Mutations in a minibinder against a Bacteroidota CBS domain protein

The target is a CBS domain containing membrane protein from Bacteroidota.

Target sequence: MEKRRYIPAKEIMDTNVVMVDGMATAAEAVRLLKERKVDALIVEKRHEFDAYGIVVMQDLLEAVIIAGRNPAEVNLFEIMSKPLITVSSTLDIKYVAKLMVDVGIKQVPVEEGGKYLGIISIRSLVLNSDRFTT

Starting minibinder sequence: QKYFEFTKEEIILNMAFEAAQKELFAAQKPLKEGDDEDDDEAEELFNKALKKVTKAYKAERKEIKKRRKEAQ

Co-folded model of the target and the binder:
Amino acid sequence: MEKRRYIPAKEIMDTNVVMVDGMATAAEAVRLLKERKVDALIVEKRHEFDAYGIVVMQDLLEAVIIAGRNPAEVNLFEIMSKPLITVSSTLDIKYVAKLMVDVGIKQVPVEEGGKYLGIISIRSLVLNSDRFTT
Amino acid sequence: QKYFEFTKEEIILNMAFEAAQKELFAAQKPLKEGDDEDDDEAEELFNKALKKVTKAYKAERKEIKKRRKEAQ
Repeated sequence: MEKRRYIPAKEIMDTNVVMVDGMATAAEAVRLLKERKVDALIVEKRHEFDAYGIVVMQDLLEAVIIAGRNPAEVNLFEIMSKPLITVSSTLDIKYVAKLMVDVGIKQVPVEEGGKYLGIISIRSLVLNSDRFTT
Repeated sequence: QKYFEFTKEEIILNMAFEAAQKELFAAQKPLKEGDDEDDDEAEELFNKALKKVTKAYKAERKEIKKRRKEAQ
């Protein structure tokens, strides 16, 4: 009988991790998303007591397009989500998927040794689903 | 802009979140192979840690959102 495949997070993660300052504008974020070809930006801590944040496409859709705000006048700290949950690089993507659903997040950074190695998205999990459903 | 300082409440919530995330990270290690008879126990530990971190995440997120509205 075919067994469920173990697929570690690092195997399917997008290694193009882009960090951004929270004082950056939504206009700068849109430009960065285009240039770096990513769907999410990690927002840096302001100081040691702060938490990392994340800005995804939906944040920009809501804050700029729906709200009708000038993207040059919206800072990322205003629209980002935090805190940021991460997963180990070796966690089987079955459990990555469960975590993302239970928490209610669509993007999750992959962490190893205190560094963000990549990001997993709902898209990447679904597009790789034939690897672990058999 | 008036955005930058965590309140004492936010700091406390973030400490609880970080502790829960540490537990979640530790609970992930036994699951990386995913093919042992001990999987039920490891999976239960992971699910327990996940529930705890989810609660802490939502509590901190709620407080930050509330603070964001008060600042804007």

All structures and outcomes are computed rather than measured, with each effect obtained by comparing predicted interfaces.

With R68V installed, the binder is predicted to be about equivalent to the parent, meaning the best design so far, here the starting sequence. Arg68, near the end of binder helix 2, hydrogen bonds to the backbone of target Glu78 and Met80. Valine cannot make these bonds and simply rests against Glu78. A new salt bridge between binder Glu10 and target Arg46 may offset the loss. The parent is retained.

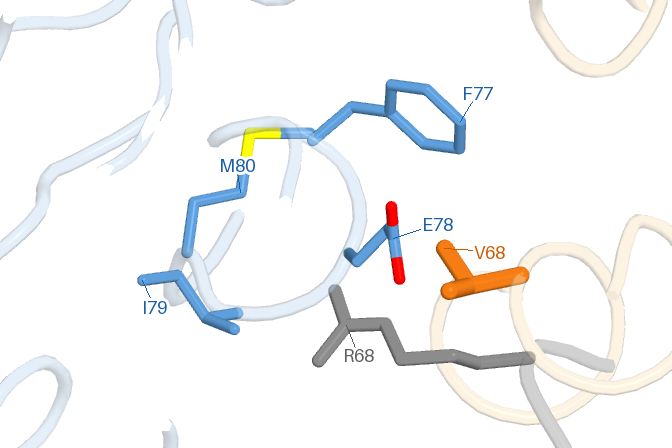
R68V near target Phe77, Glu78, Ile79 and Met80, with the old side chain in gray, the new one in orange and target residues in blue. Dashes in these pictures mark polar contacts in a single prediction; some don't hold up in repeat predictions, and the text doesn't count them.

For F17H, predicted binding deteriorates versus the parent. Phe17 in binder helix 1 lies against target Pro83 and Ile85, whereas histidine keeps only Pro83. A polar ring is probably a poor match for these nonpolar side chains, and the mutation is discarded.

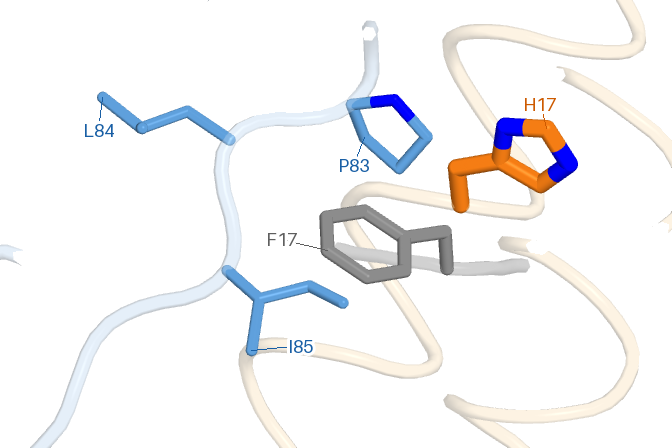
F17H beside target Pro83, Leu84 and Ile85.

If the binder carries L31Y, it is expected to bind about as strongly as the parent. Leu31 in helix 1 contacts target Leu91 and Tyr95. The tyrosine instead sits against target Tyr6 and forms a backbone hydrogen bond with it. One set of contacts appears to substitute for the other, and Leu31 stays.

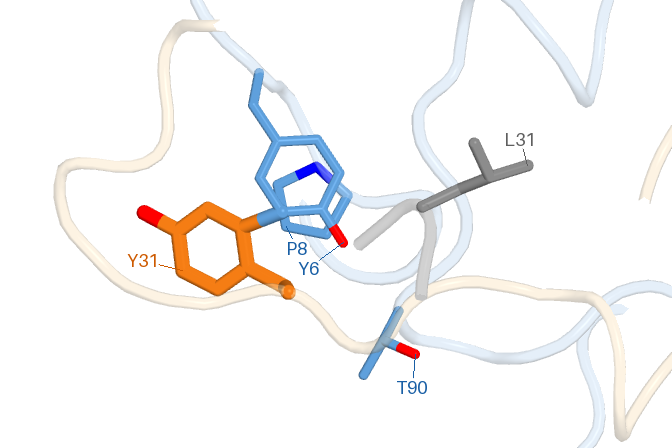
L31Y with target Tyr6, Pro8 and Thr90, the old binder superimposed on the new pose.

R68Y leaves predicted affinity essentially as it is. The binder gives up the arginine's hydrogen bonds to the target backbone, while the tyrosine lies against target Phe77 and Met80 and hydrogen bonds to target Arg46. The exchange seems to be an even one and is not adopted.

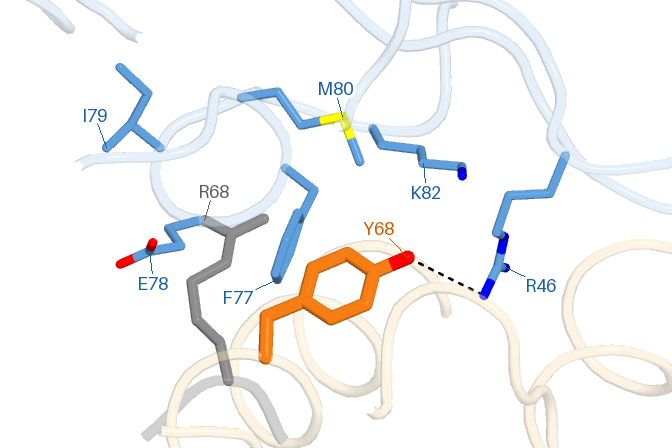
R68Y among target Arg46, Phe77, Glu78 and Met80.

The F4Y mutant is modelled as being on par with the parent. Phe4, in the binder's N-terminal loop, engages target Arg46 through a backbone hydrogen bond, which gives way to packing between the tyrosine and the same arginine. The added hydroxyl finds no evident partner, and the parent is unchanged.

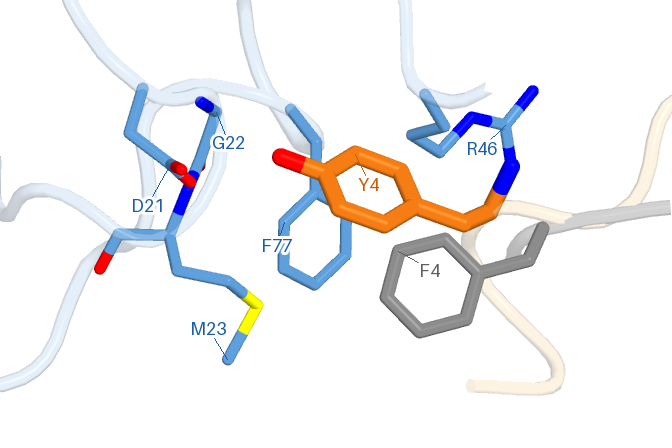
F4Y near target Gly22, Met23, Arg46 and Phe77.

Relative to the parent, F4P, K58R and R68V together make a better predicted binder. Binder Pro4 preserves the backbone hydrogen bond to target Arg46, adds contact with target Phe77 and may stiffen the loop. In helix 2, Lys58 only grazes target Asp102 and Val103, whereas arginine donates hydrogen bonds to the backbone of both. Val68 again trades hydrogen bonds for packing against target Glu78. Nearby, binder Tyr3 gains target Met80, and binder Glu5 bonds to target His47. Since R68V alone is neutral, the gain plausibly involves F4P, K58R or the combination. This mutant becomes the parent.

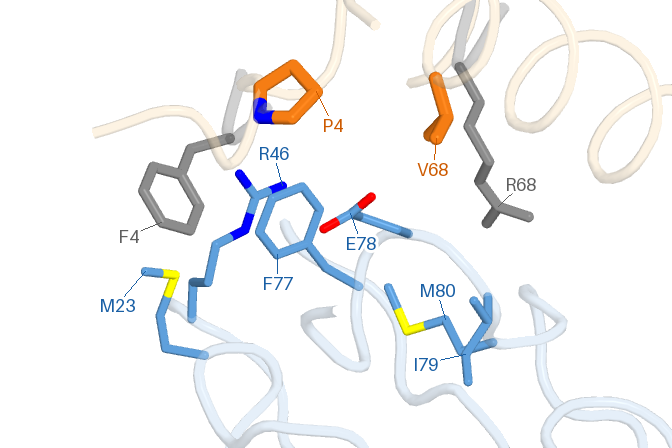
F4P and R68V with target Met23, Arg46, Phe77, Glu78 and Met80.

With F6A, E60D and R61E installed, the binder is predicted to be far inferior to the parent. Binder Phe6 reaches from the loop to target Asp50, Ala51 and Lys82, and alanine is too short to fill that space. In helix 2, Asp60 maintains the glutamate's contact with target Pro83, but Glu61 loses the arginine's hydrogen bond to target Ser81. Binder Glu10 also comes close to the like charge of target Asp50. The losses at positions 6 and 61 are plausible causes, although they cannot be separated. All three mutations are discarded.

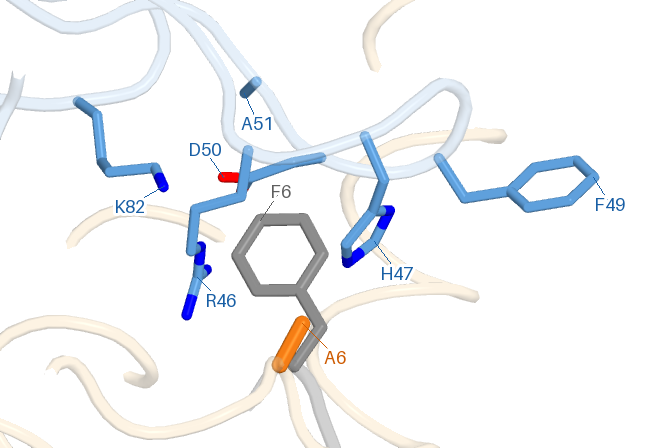
F6A with target Arg46, His47, Asp50, Ala51 and Lys82.

For F6M, computed binding holds steady versus the parent. Methionine keeps the contact with target Asp50 but not those with Ala51 and Lys82, and binder Gln1 gains a hydrogen bond to target Glu78. A sizeable nonpolar side chain may be sufficient here, even without a ring. The parent keeps Phe6.

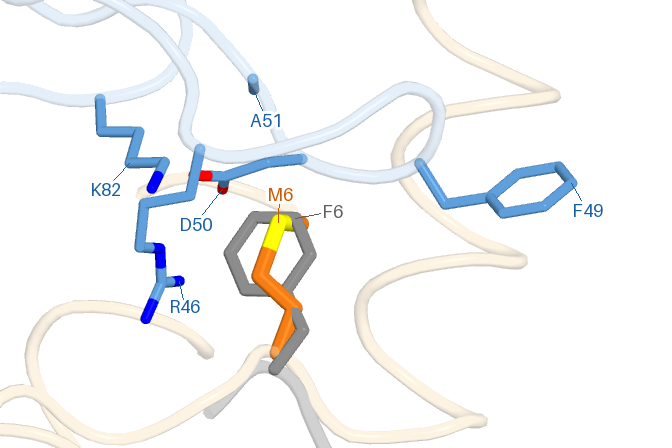
F6M near target Phe49, Asp50, Ala51 and Lys82.

If Y57F is introduced, the binder is expected to hold the target about as strongly as before. Tyr57 in helix 2 touches target Pro83 and Val103, and phenylalanine additionally reaches target Ile85 and Ile105. The hydroxyl appears dispensable on this hydrophobic patch, but the extra contacts bring no clear benefit and the mutation is not kept.

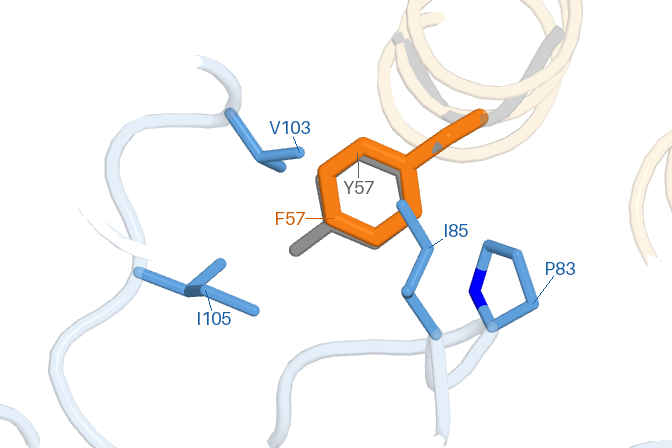
Y57F against target Pro83, Ile85, Val103 and Ile105.

L50V has little effect on modelled affinity. Leu50 in binder helix 2 spans target Lys98, Leu99 and Asp102, while the shorter valine reaches only Leu99. Helix 1 may compensate, as binder Phe17 and Gln21 pick up target Leu84 and binder Leu24 settles against target Leu99. Leu50 is retained.

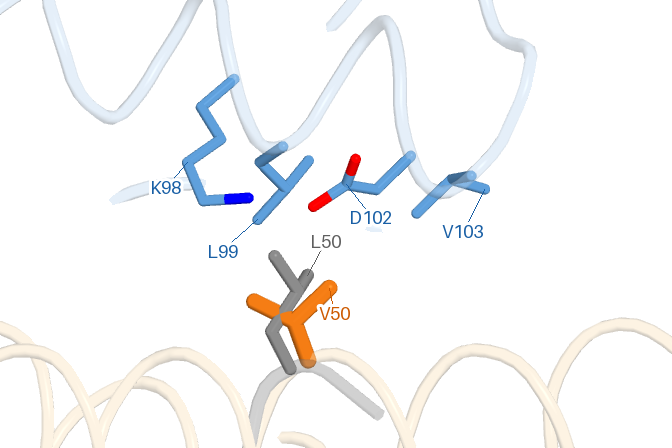
L50V beside target Lys98, Leu99, Asp102 and Val103.

The D36E mutant is predicted to bind about as tightly as the parent. Position 36 lies in the loop between the binder's helices, where neither residue makes a lasting contact with the target. Lengthening the side chain without changing its charge presumably matters little, and the parent stands.

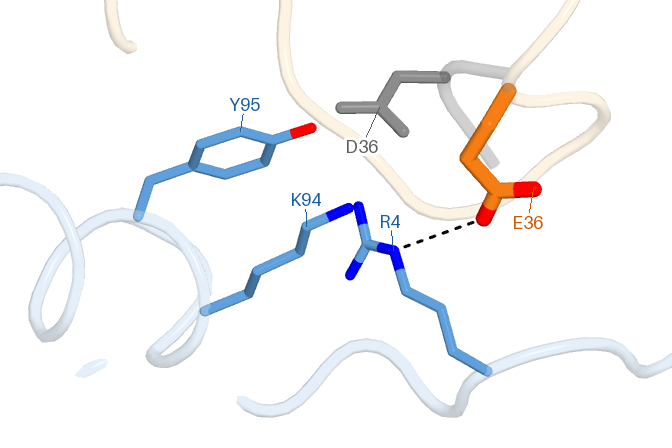
D36E shown with target Arg4, Lys94 and Tyr95.

Relative to the parent, L24K, F25L and K32E give an equivalent predicted binder. In helix 1, Leu24 hardly reaches target Leu99, whereas lysine lies along it and hydrogen bonds to the backbone of target Thr86. Binder Leu25 keeps target Val87 and Ser88 but lacks the phenylalanine's contacts with Thr86 and Glu111. In the binder loop, Glu32 gives up target Tyr6 and adds a hydrogen bond to target Thr90. Gains and losses may cancel, and none of the mutations is carried forward.

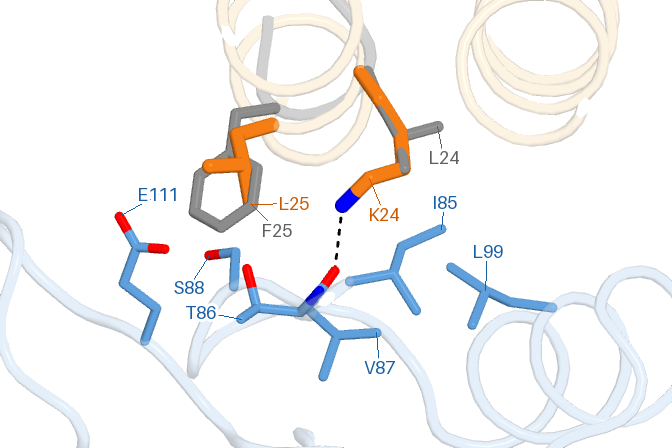
F25L and L24K with target Thr86, Val87, Ser88, Leu99 and Glu111.

With L31Q, E43L and L50M installed, the binder is expected to be markedly inferior to the parent. Binder residue 31 leaves target Tyr95 for target Tyr6. In helix 2, Leu43 keeps Tyr95 and adds target Leu91, while Met50 holds target Leu99 but loses Lys98 and Asp102. The pose shifts, and binder Tyr3 and Glu5 lose their hydrogen bonds to target Arg46 and His47. Because other substitutions at positions 31 and 50 lose similar contacts without penalty, the cost may come from the combined rearrangement. The mutant is set aside.

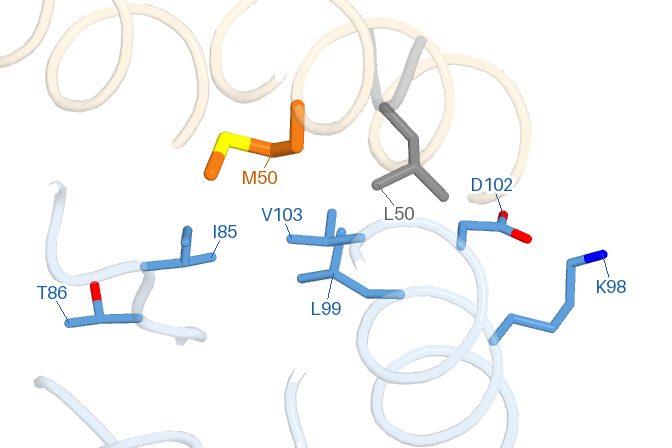
L50M near target Ile85, Lys98, Leu99, Asp102 and Val103.

For Y3L, F17G and E43Q together, predicted binding remains level with the parent. Tyr3 in the binder loop contacts target Gly22, Met23, Arg46, Phe77 and Met80, whereas leucine only brushes Arg46 and His47. Binder Gly17 largely vacates target Pro83 and Ile85, and binder Gln43 stays against target Tyr95. The binder repositions, its Asn14 and Gln21 forming hydrogen bonds to target Phe49 and Thr86, respectively. The contacts do not readily explain why so much lost packing is tolerated. The parent is retained.

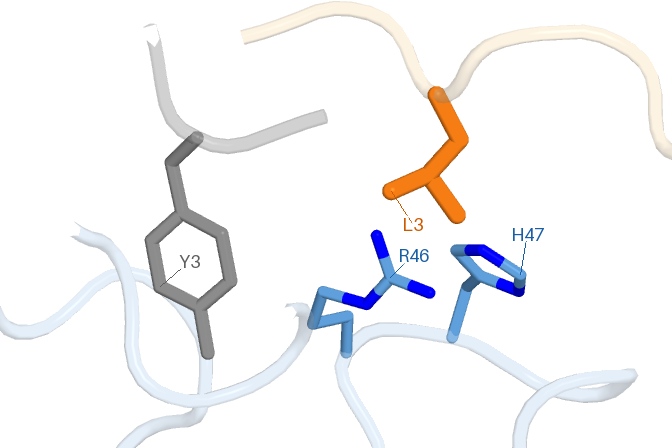
Y3L with target Arg46 and His47, the old binder superimposed on the new pose.

If the binder carries F17Y, it is predicted to bind less strongly than the parent. Tyrosine keeps target Pro83 and hydrogen bonds to the backbone of target Leu84, but loses Ile85. Histidine is also unfavorable here, while glycine is tolerated alongside other mutations in a shifted pose. Placing a polar group on this patch may therefore cost more than losing the packing does. Binder Phe17 stays.

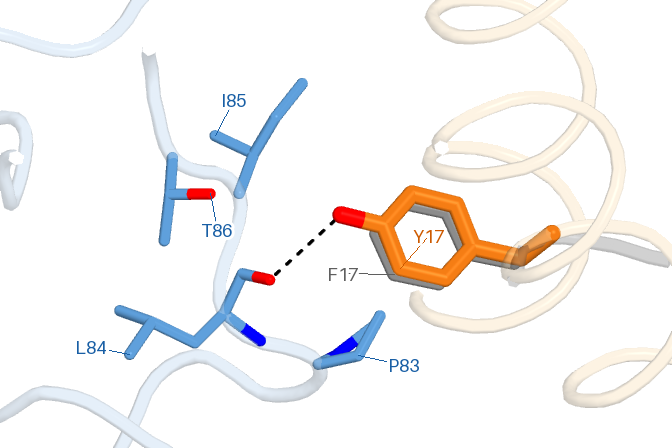
F17Y beside target Pro83, Leu84, Ile85 and Thr86.

The combination of L24I, F46L and I64T leaves computed affinity about where it is. Binder Ile24 gains target Leu91, which binder residue 46 in helix 2 relinquishes while remaining on target Tyr95. Binder Thr64 preserves the contact with target Lys82 and adds a hydrogen bond to its backbone. Elsewhere, binder Asn47 bonds to target Lys98, but binder Phe25 and Gln28 lose some of their contacts. The changes seem to balance and are not adopted.

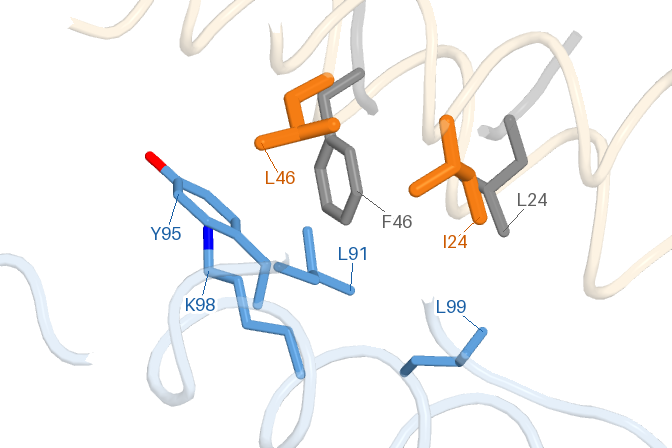
F46L and L24I with target Leu91, Tyr95, Lys98 and Leu99.

The K32A mutant is predicted to bind more tightly than the parent. Lys32, in the loop after binder helix 1, lies against target Tyr6 and Thr90, whereas alanine scarcely reaches Tyr6, so local contacts do not account for the gain. Farther away, binder Tyr3 hydrogen bonds to target Lys82, binder Lys65 bonds to the backbone of target Met80, and binder Val68 moves from target Glu78 to Phe77. Removing a long, charged side chain may let the binder settle more favorably. The mutation is kept.

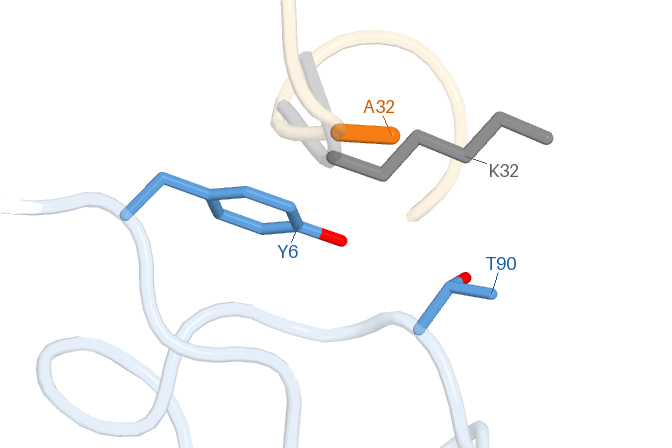
K32A near target Tyr6 and Thr90.

The best design overall carries F4P, K32A, K58R and R68V. It is predicted to bind better than the starting design, and its interface is modelled with confidence.

Final sequence: QKYPEFTKEEIILNMAFEAAQKELFAAQKPLAEGDDEDDDEAEELFNKALKKVTKAYRAERKEIKKRVKEAQ

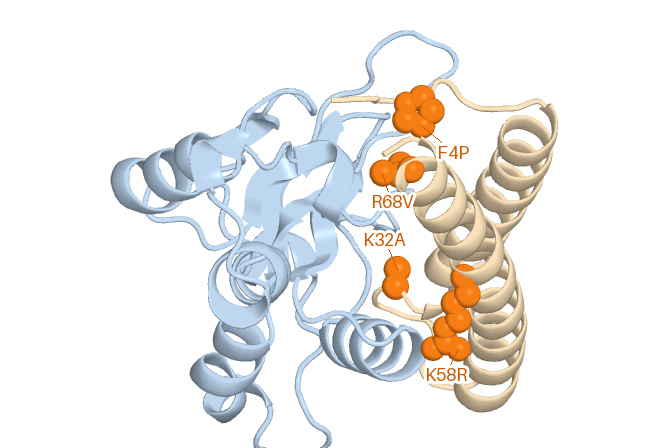
The whole final complex, with the target in pale blue, the binder in pale orange and side chains that differ from the start as orange spheres.

The predictions favor a binder that covers the target's hydrophobic surface with nonpolar and aromatic side chains from both helices. Binder Phe17, Val53, Thr54 and Tyr57 cover target Pro83, Ile85 and Val103. Binder Leu31, Phe46 and Leu50 cover target Leu91, Tyr95 and Leu99, and binder Phe25 lies across target Thr86 to Ser88. Around this core, the favored design places hydrogen bond donors against the target backbone, using glutamine at binder positions 21 and 28, arginine at 58 and lysine at 65. Its N-terminal loop adds Tyr3 and Pro4 against target Arg46 and a large nonpolar residue at position 6 against target Asp50, while a small side chain is preferred at binder position 32.

The predictions tolerate some variation at binder positions 31, 36, 50, 57 and 68, and an added contact does not by itself improve them. They disfavor polar rings at position 17. They most strongly disfavor two combinations whose members are not individually resolved: truncating residue 6 while shortening residue 60 and reversing the charge at 61, and introducing L31Q, E43L and L50M together.